# Reading the interface of a minibinder for a Prevotella mRNA interferase

The target is an mRNA interferase from Prevotella sp.: MVSQFDVYWVDLNPTKGAEMQKIRPCVVVSPNELNEHLQTIIVIPVTSSLHYYPFRVECTIMGKCGEIATDQIRTIDRSRLKNKICQLADKEIEALRGILVEMFQ

The starting design is a 93-residue minibinder: ESHLEEVYNEFVNAAFIPAPFKYAGEPDEPSSEEDKEFNRAFLDIERRFDEFLASGKANLDTLEAFFREFAREHAHILGNAQEIADEVMARAR

In silico complex, binder last:
């Protein structure tokens, strides 16, 4: 049901301090073998603010340009997943896989 | 997933994707007032759609009215939502 490289709306709240609830598109990056068994999902948020930081991956979500903010990778409970938006395009998946390997080697 | 849920998801995705939201480089950066209004609108439509489906009155005509009322109430943060409702309903019919 939840598949690797799907994009979902995710409620990333709560956070600490004065922060309010924040709902953002996020890319599912946990493998399907874990997604089938665990209550938790690993996601990477997408931002429309293009800062061009190292290890960020450009993407297009329903015609809007964004960055997959790999530096903000996070484990969440499934209850934070809202609507499915789409799946990443194959080129974006390839780029993201490469960056994730590079980040953790 | 029912046809009404598919049409709802299409509306939500189209209406909320173009709205400005941003992710600063820092994990705990405070939300702007626009971010807070965006989040409230998202949670509002989710709750109201659950109530709409439970109402016993859910069909394409009442769904269209639901979208238009929501779009009118949130026009200040979702400026294209009325046009999106038109497009989504034209495709659904």
């Amino acid at each position: 049901m939840v598949s690797q490289f799907d994009v979902y709306w995710v409620d990333l709240n709560p956070t600490k301090g004065a922060e309010m609830q924040k709902i953002r598109p996020c890319v599912v990056v946990s493998p399907n073998e874990l997604n089938e068994h665990l209550q938790t999902i690993i996601v990477i948020p997408v931002t429309s603010s293009l800062h061009y930081y190292p290890f960020r991956v450009e993407c297009t979500i329903m015609g809007k340009c964004g960055e997959i903010a790999t530096d903000q990778i996070r484990t969440i409970d499934r209850s934070r997943l809202k609507n499915k938006i789409c799946q990443l395009a194959d080129k974006e998946i390839e780029a993201l896989r490469g960056i994730l390997v590079e980040m953790f080697q | 997933e029912s046809h009404l849920e598919e049409v709802y998801n299409e509306f939500v995705n189209a209406a909320f994707i173009p709205a400005p939201f941003k992710y600063a480089g820092e994990p705990d950066e405070p939300s702007s007032e626009e971010d807070k209004e965006f989040n409230r609108a998202f949670l509002d439509i989710e709750r109201r759609f659950d109530e709409f489906l439970a109402s016993g009155k859910a069909n394409l005509d009442t769904l269209e009215a639901f979208f238009r009322e929501f779009a009118r109430e949130h026009a200040h943060i979702l400026g294209n939502a009325q046009e999106i409702a038109d497009e989504v309903m034209a495709r659904a019919r």

The site centers on the target's Trp9, which the binder surrounds with Asn13, Phe16 and Ile17 from its first helix and Phe38 and Phe42 from its second. The first helix also meets target Met62 and Ile85, and its far end reaches target Arg24, Thr47 and Ser48. A loop then leads to the second helix, which lies along target Gln21, Lys22, Ile23 and Lys82.

All the structures and binding effects here are computed, not measured. Each round applies edits to the working design, the best one so far, beginning with the starting sequence.

## The helices around target Trp9

Round 1 tries Tyr8Phe + Phe16Asn in the first helix, where Tyr8 grazes target Asn83 and Phe16 rests against target Trp9. Predicted binding is greatly reduced, and the model cannot place the binder reliably. Losing a ring beside the tryptophan is a plausible cause, though the two edits are not tested separately.

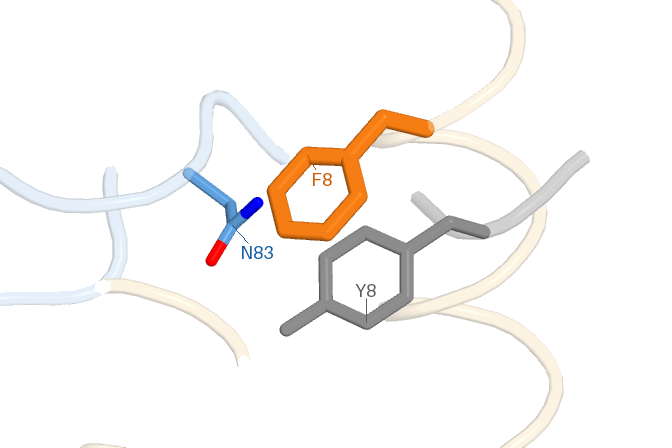
Tyr8Phe beside target Asn83, with the old side chain in gray, the new one in orange and the target in blue. Each close-up shows one of several predicted models, with close polar atoms joined by dashes; only those that persist from model to model count as bonds in the text.

Round 2, Tyr23Ser + Phe42Leu, changes an aromatic residue in each helix. Tyr23 lies against target Arg24, Pro45, Thr47, Ala69 and Gln72, while Phe42 touches target Trp9, Ile23 and Lys82. By the model, this variant is less likely to bind. The binder shifts, Ser23 only brushes target Lys22 and Ser48, and Leu42 no longer reaches target Lys82. Both smaller side chains probably leave useful surface uncovered.

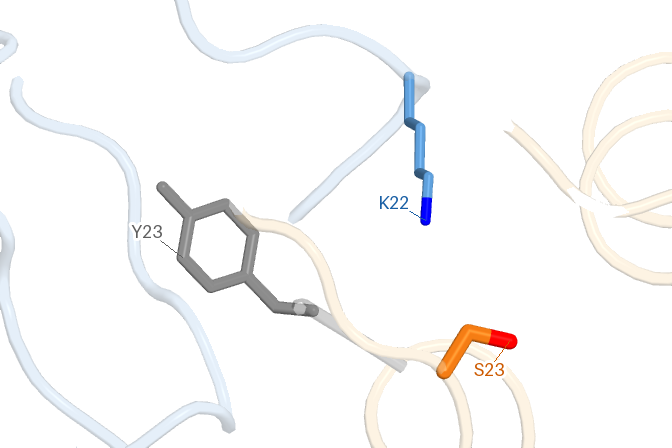
Tyr23Ser near target Lys22, with the old binder overlaid on the new pose.

Round 3 makes Val12Ser + Asn13Leu in the first helix. Val12 has only glancing contact with target Trp9 and Asn83. Asn13 hydrogen-bonds to target Trp9 and the backbone of target Lys84, while nestling against target Met62 and Ile85. Predicted binding falls sharply, and no dependable pose emerges. Leucine is about the size of asparagine, but its side chain cannot form hydrogen bonds, which may be what matters.

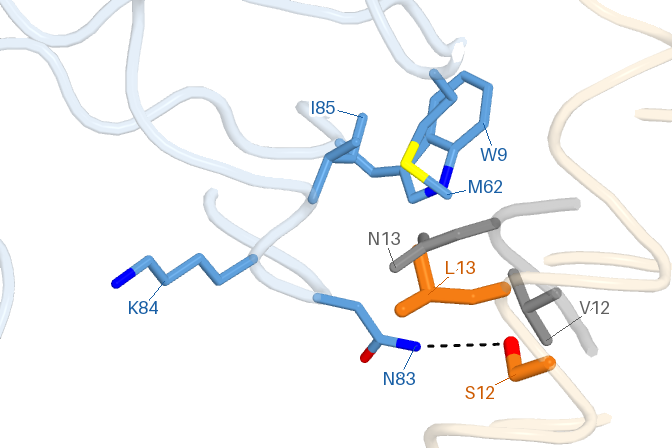
Val12Ser + Asn13Leu with target Trp9, Met62, Asn83, Lys84 and Ile85.

In round 4, Asn13Tyr + Phe16Ile changes both the amide bonded to target Trp9 and the ring resting against it. The result is far less likely to bind, by the model, which finds no convincing placement. Tyrosine may be too bulky for the asparagine's niche, and branched isoleucine offers no flat face to the tryptophan.

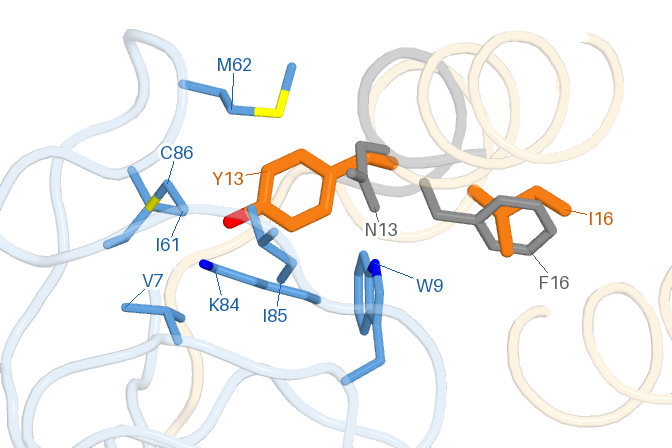
Asn13Tyr + Phe16Ile overlaid on the earlier pose, near target residues including Trp9, Met62, Lys84 and Ile85.

Round 5 combines Val12Ser + Phe16Tyr, putting hydroxyl groups where valine skims target Trp9 and Asn83 and phenylalanine leans on Trp9. Predicted binding is much reduced, and the pose is uncertain. The added polarity may suit the tryptophan's surroundings poorly, or serine may weaken the helix. There are no reliable contacts to settle the question.

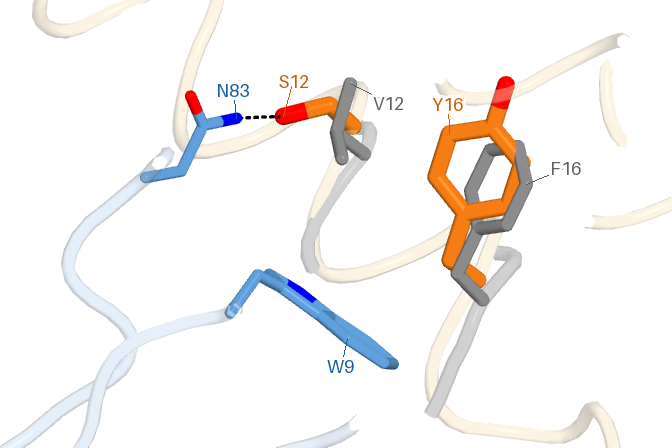
Val12Ser + Phe16Tyr beside target Trp9 and Asn83.

## The second helix and its neighbors

Round 6 is Pro27Ser + Phe42Leu. Pro27 sits in the loop without a steady partner on the target, and Phe42 spans target Trp9, Ile23 and Lys82. Predicted binding is reduced. Ser27 finds no lasting contact, and Leu42 again keeps Trp9 and Ile23 but misses Lys82. The echo of round 2 points toward position 42, although removing a proline could also loosen the loop.

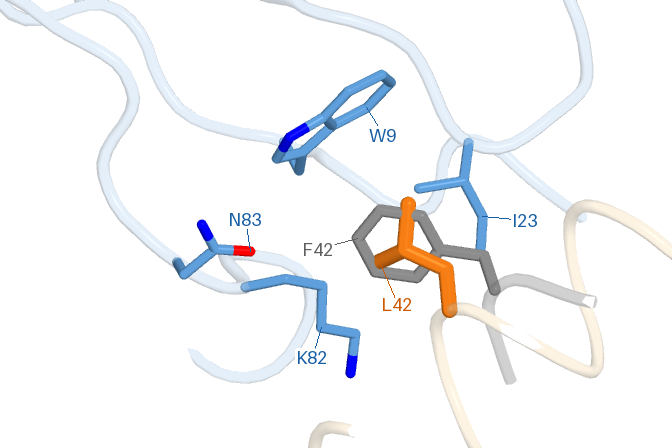
Phe42Leu with target Trp9, Ile23, Lys82 and Asn83.

Round 7 takes the same unengaged proline and the same ring over target Trp9, Ile23 and Lys82, and makes Pro27Met + Phe42Arg. The model finds binding less likely. Met27 reaches target Lys22, and Arg42 keeps Trp9 and Ile23 while hydrogen-bonding to target Asn83. Yet its packing against Lys82 is gone, along with binder Asp35's salt bridge to target Lys22 and binder Phe38's contact with Trp9. A positive charge may be unwelcome so near Lys82.

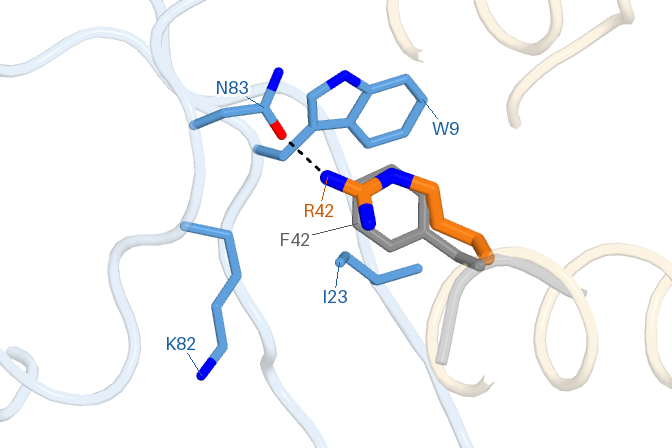
Phe42Arg among target Trp9, Ile23, Lys82 and Asn83.

Round 8 brings Glu29Asp + Asp35Tyr. Glu29, in the loop, has no regular target contact, while Asp35 in the second helix pairs with the charge of target Lys22. Predicted binding is essentially unchanged, so the edits are not kept. In a shifted pose, Asp29 grazes that lysine, and Tyr35 lies against it and hydrogen-bonds to the backbone of target Ile23. Binder Asp28 gains a salt bridge to target Arg24. These gains seem to offset the old salt bridge and other lost contacts.

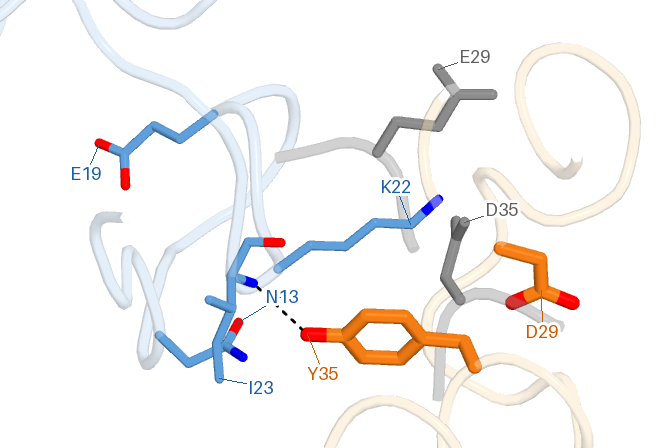
Glu29Asp + Asp35Tyr with target Asn13, Glu19, Lys22 and Ile23.

Round 9, Phe16His + Glu46Lys, alters the first-helix ring on target Trp9 and a second-helix glutamate that forms a salt bridge with target Lys82. Predicted binding goes down. The binder moves, and His16 leaves Trp9 for a faint contact with target Met62. Lys46 still touches Lys82, but now sets like charges together. Either change could account for the decline.

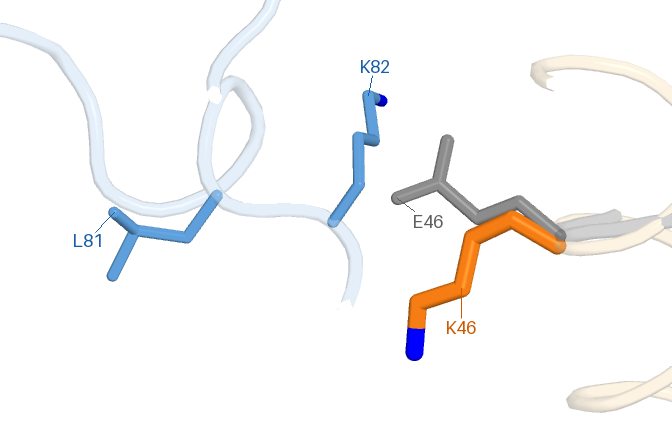
Glu46Lys near target Leu81 and Lys82, with the old binder overlaid on the new pose.

Round 10 tests Asn13Trp + Asn39Tyr. Asn13 bonds to target Trp9 and the Lys84 backbone. Asn39, in the second helix, lies along target Gln21, Lys22 and Ile23 and hydrogen-bonds to the backbone at either end of that stretch. By the model, binding becomes far less likely, with no trustworthy pose. Large rings probably cannot reproduce the close backbone bonds of these compact amides.

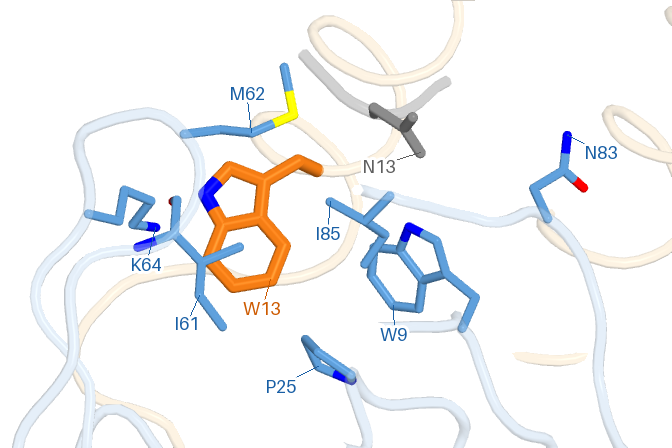
Asn13Trp amid target residues including Trp9, Pro25, Met62 and Ile85.

Round 11 pairs Ser31Leu + Asn39Phe, changing a loop serine with no stable target contact and the amide that holds the backbone of target Gln21 and Ile23. Predicted binding drops steeply, and the binder's position is unresolved. Phenylalanine cannot supply the amide's hydrogen bonds, a likely cost, though the loop edit may contribute.

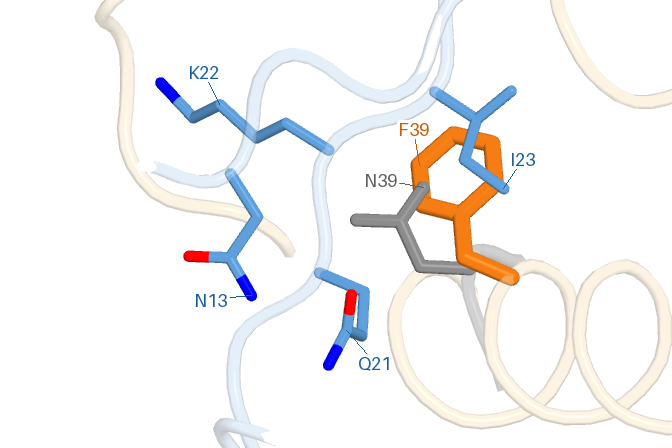
Asn39Phe with target Asn13, Gln21, Lys22 and Ile23.

## Along the first helix and into the loop

Round 12 makes Pro18Gln + Phe21Gln near the end of the first helix. Pro18 lightly touches target Lys64. Phe21 rests on target Arg24 and Pro25, and its backbone bonds to target Ser48. Predicted binding is greatly improved, and this variant becomes the working design.

The glutamines' own contacts do not explain the gain: binder Gln18 still only skims Lys64, and binder Gln21 has no steady partner. However, the pose shifts, and binder Tyr23 gains packing against target Pro25 and Val46 and a backbone-to-backbone hydrogen bond with target Ser48. Proline disrupts a helix's hydrogen bonding, so replacing it may let this segment settle differently, but neither edit can be credited alone.

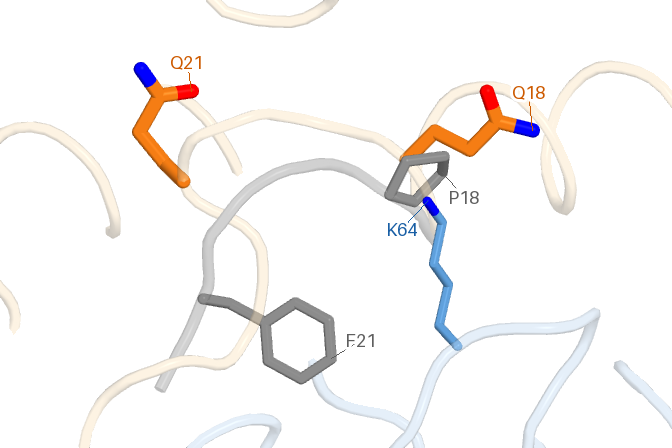
Pro18Gln + Phe21Gln near target Lys64, with the old binder overlaid on the new pose.

Round 13 adds Asn9Tyr + Asn13Ile to the new working design. In the first helix, Asn9 hydrogen-bonds to target Asn83, and Asn13 to target Trp9 and the Lys84 backbone. The variant is much less likely to bind, by the model. Tyr9 lies against Asn83 and Ile13 against target Met62 and Ile85, but those hydrogen bonds are gone. Packing alone appears to be a poor substitute here.

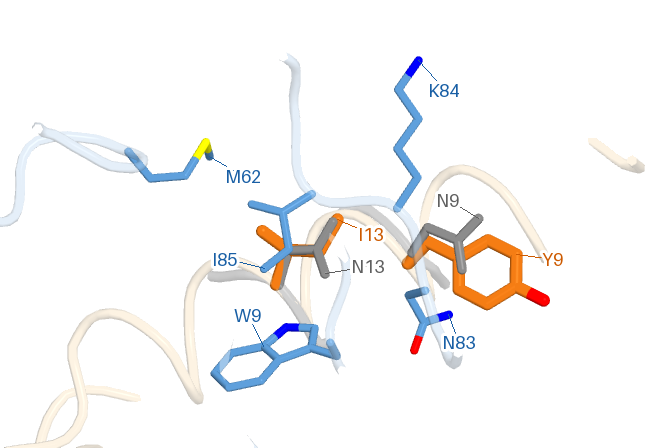
Asn9Tyr + Asn13Ile with target Trp9, Met62, Asn83, Lys84 and Ile85.

Round 14, Asn13Ser + Phe38Leu, edits the amide bonded to target Trp9 and Lys84, plus a second-helix ring that touches Trp9. Predicted binding stays about level, and the working design stands. Ser13 loses the Lys84 bond but keeps the one to Trp9, along with contact with target Met62 and Ile85. Leu38 has no steady contact, while binder Ile17 and Gln18 gain hydrogen bonds to target Lys64 and Met62, respectively. A small polar side chain seems to preserve much of what position 13 provides.

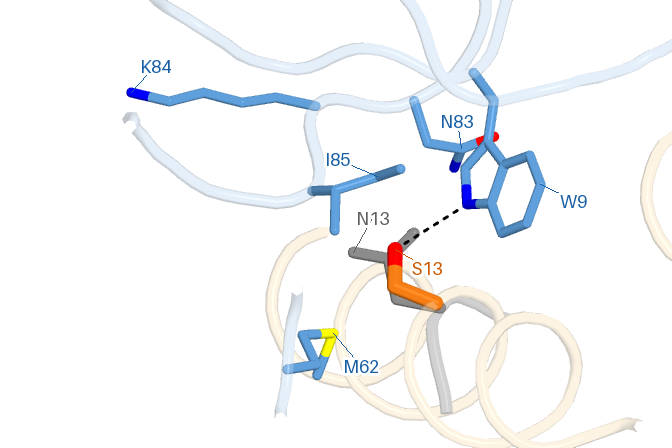
Asn13Ser beside target Trp9, Met62, Asn83, Lys84 and Ile85.

Round 15 tries Glu26Lys + Leu43Met. In the working design's loop, Glu26 hydrogen-bonds to target His51 and forms a salt bridge with target Arg56. Leu43, in the second helix, touches target Ile23. Predicted binding is strongly reduced. Met43 keeps Ile23, but Lys26 loses its partners, the pose shifts, and binder Tyr23 gives up packing against target Arg24 and Val46. Reversing the charge opposite an arginine is the likelier cause.

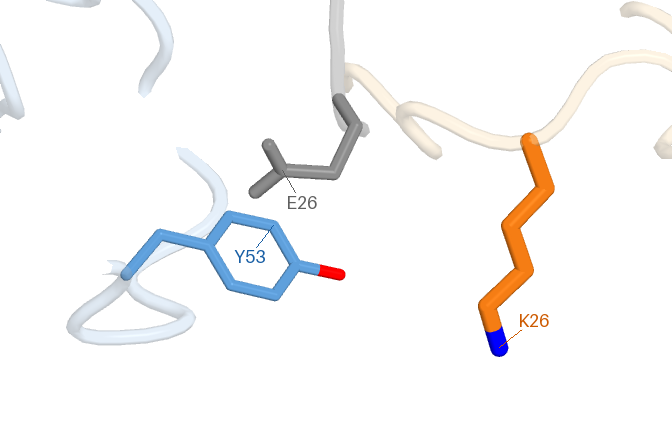
Glu26Lys near target Tyr53, with the old binder overlaid on the new pose.

Round 16 is Asn13Met + Ser31Arg. Asn13 links target Trp9 and Lys84, and Ser31 in the loop now hydrogen-bonds to the backbone of target Glu19 and Gln21. The model makes binding far less likely and offers no reliable arrangement. Both edits put long side chains where short polar ones sit close to the target's backbone, so crowding and lost bonds are plausible explanations.

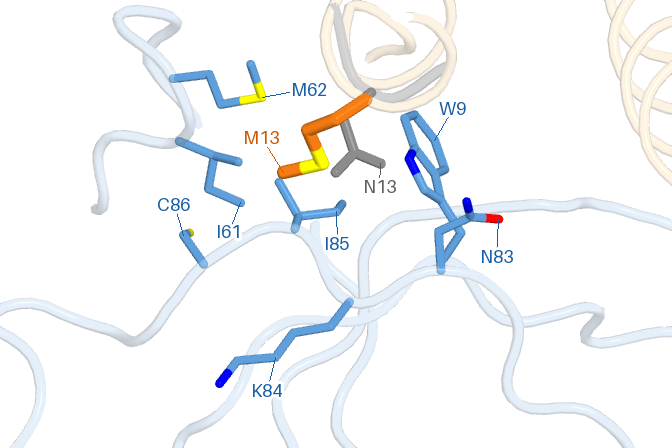
Asn13Met overlaid on the earlier pose, near target residues including Trp9, Met62, Lys84 and Ile85.

Round 17 makes Lys22Leu + Phe42Lys. The binder's Lys22, late in the first helix, touches target Ser48 and sits near the like charge of target Lys64. Phe42 covers target Trp9, Ile23 and Lys82. A large reduction in predicted binding follows. Leu22 has no steady contact, and Lys42 behaves like the earlier arginine, keeping Trp9 and Ile23 but trading Lys82 for a bond to target Asn83. Any relief of repulsion at position 22 is apparently outweighed.

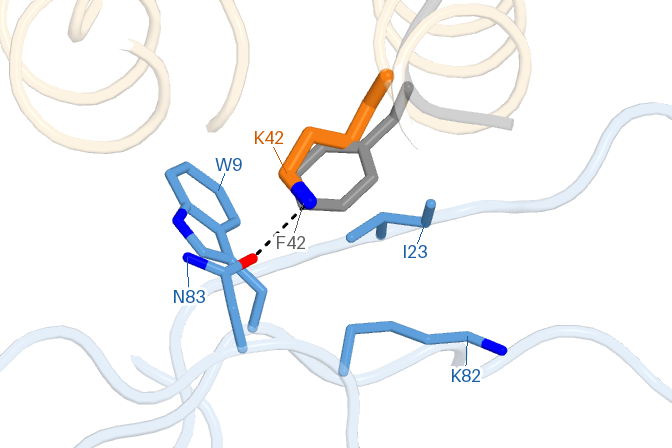
Phe42Lys with target Trp9, Ile23, Lys82 and Asn83.

Round 18, Tyr8His + Asn13Arg, revisits the tyrosine at the edge of target Asn83 and the amide bonded to target Trp9 and Lys84. Predicted binding is greatly reduced. His8 makes no lasting contact, and Arg13 lies over target Met62, Lys84 and Ile85 without the asparagine's hydrogen bonds. Polarity seems insufficient at position 13 unless the side chain is also short.

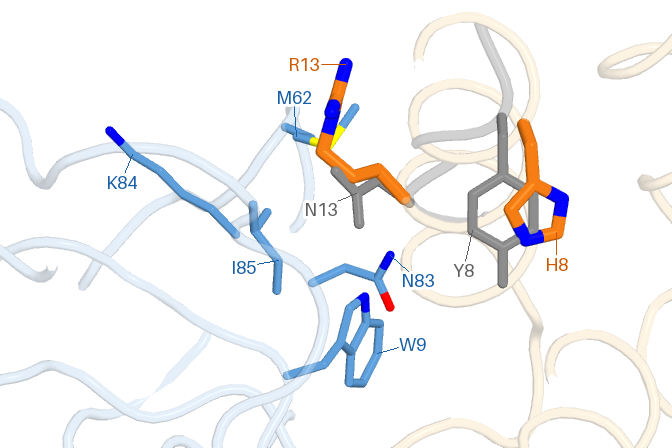
Tyr8His + Asn13Arg with target Trp9, Met62, Asn83, Lys84 and Ile85.

Round 19 tries Pro20Phe + Gln21Phe near the end of the first helix, where neither old residue holds a steady target contact. Predicted binding is improved, and both edits join the working design.

Phe20 fits against target Trp9, Arg24, Pro25, Thr47 and Ser48, taking over part of the surface that binder Tyr23 vacates. Phe21 meets target Ser48, Ile61, Lys64, Cys65 and Gly66, largely a different patch from the one it occupies in the starting design. The rings probably help by covering adjacent surfaces together. That dependence on context would explain how both removing and restoring Phe21 can accompany a gain.

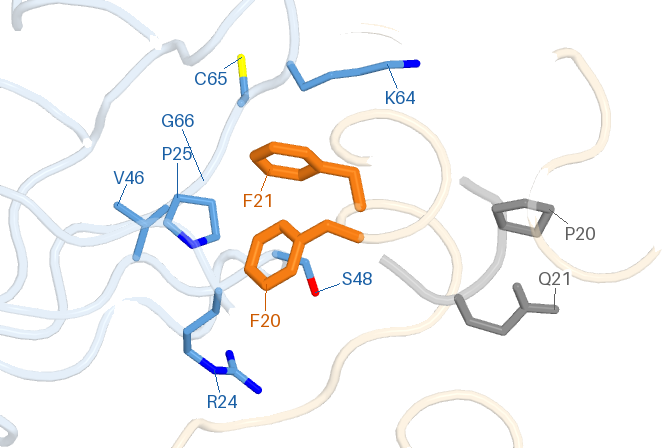
Pro20Phe + Gln21Phe near target residues including Arg24, Pro25, Ser48 and Lys64, with the old binder overlaid on the new pose.

## The whole interface

The best design overall comes from round 19, with predicted binding greatly improved over the start and a confidently modelled interface. Because position 21 returns to phenylalanine, its net edits are Pro18Gln + Pro20Phe.

Its sequence is: ESHLEEVYNEFVNAAFIQAFFKYAGEPDEPSSEEDKEFNRAFLDIERRFDEFLASGKANLDTLEAFFREFAREHAHILGNAQEIADEVMARAR

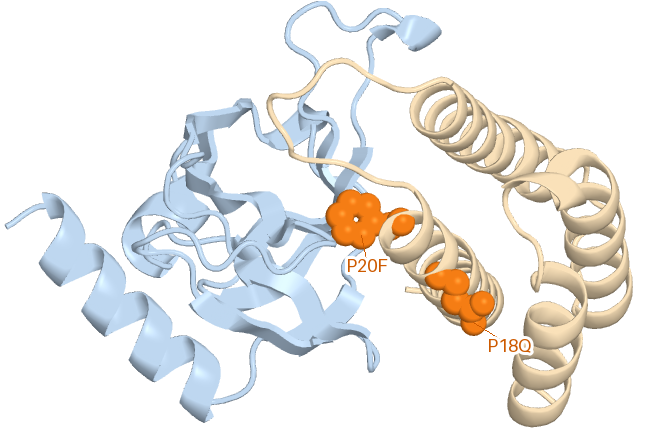
The final complex, with the target in pale blue, the binder in pale orange and the side chains that differ from the start as orange spheres.

The predictions favor a nonpolar, largely aromatic collar around target Trp9, built from binder Phe16, Ile17, Phe20 and Phe42, with Phe21 extending toward target Ile61 and Cys65. Binder Phe38 appears more negotiable. Both improvements include removing a proline from the first helix, though neither removal is tested alone.

Around that collar, the model prefers closely fitted polar groups. Binder position 13 suits a short hydrogen-bonding side chain, asparagine or possibly serine. Binder Asn9 bonds to target Asn83, and binder Asn39 to the backbone of target Gln21 and Ile23. Acidic residues at binder positions 26 and 46 complement target Arg56 and Lys82.

Since every edit comes paired with another, the cautions for single positions are inferences. The predictions argue against long, bulky or purely nonpolar side chains at binder position 13, rings at 39, replacing the phenylalanines at 16 and 42, and placing positive charge opposite target Arg56 or Lys82.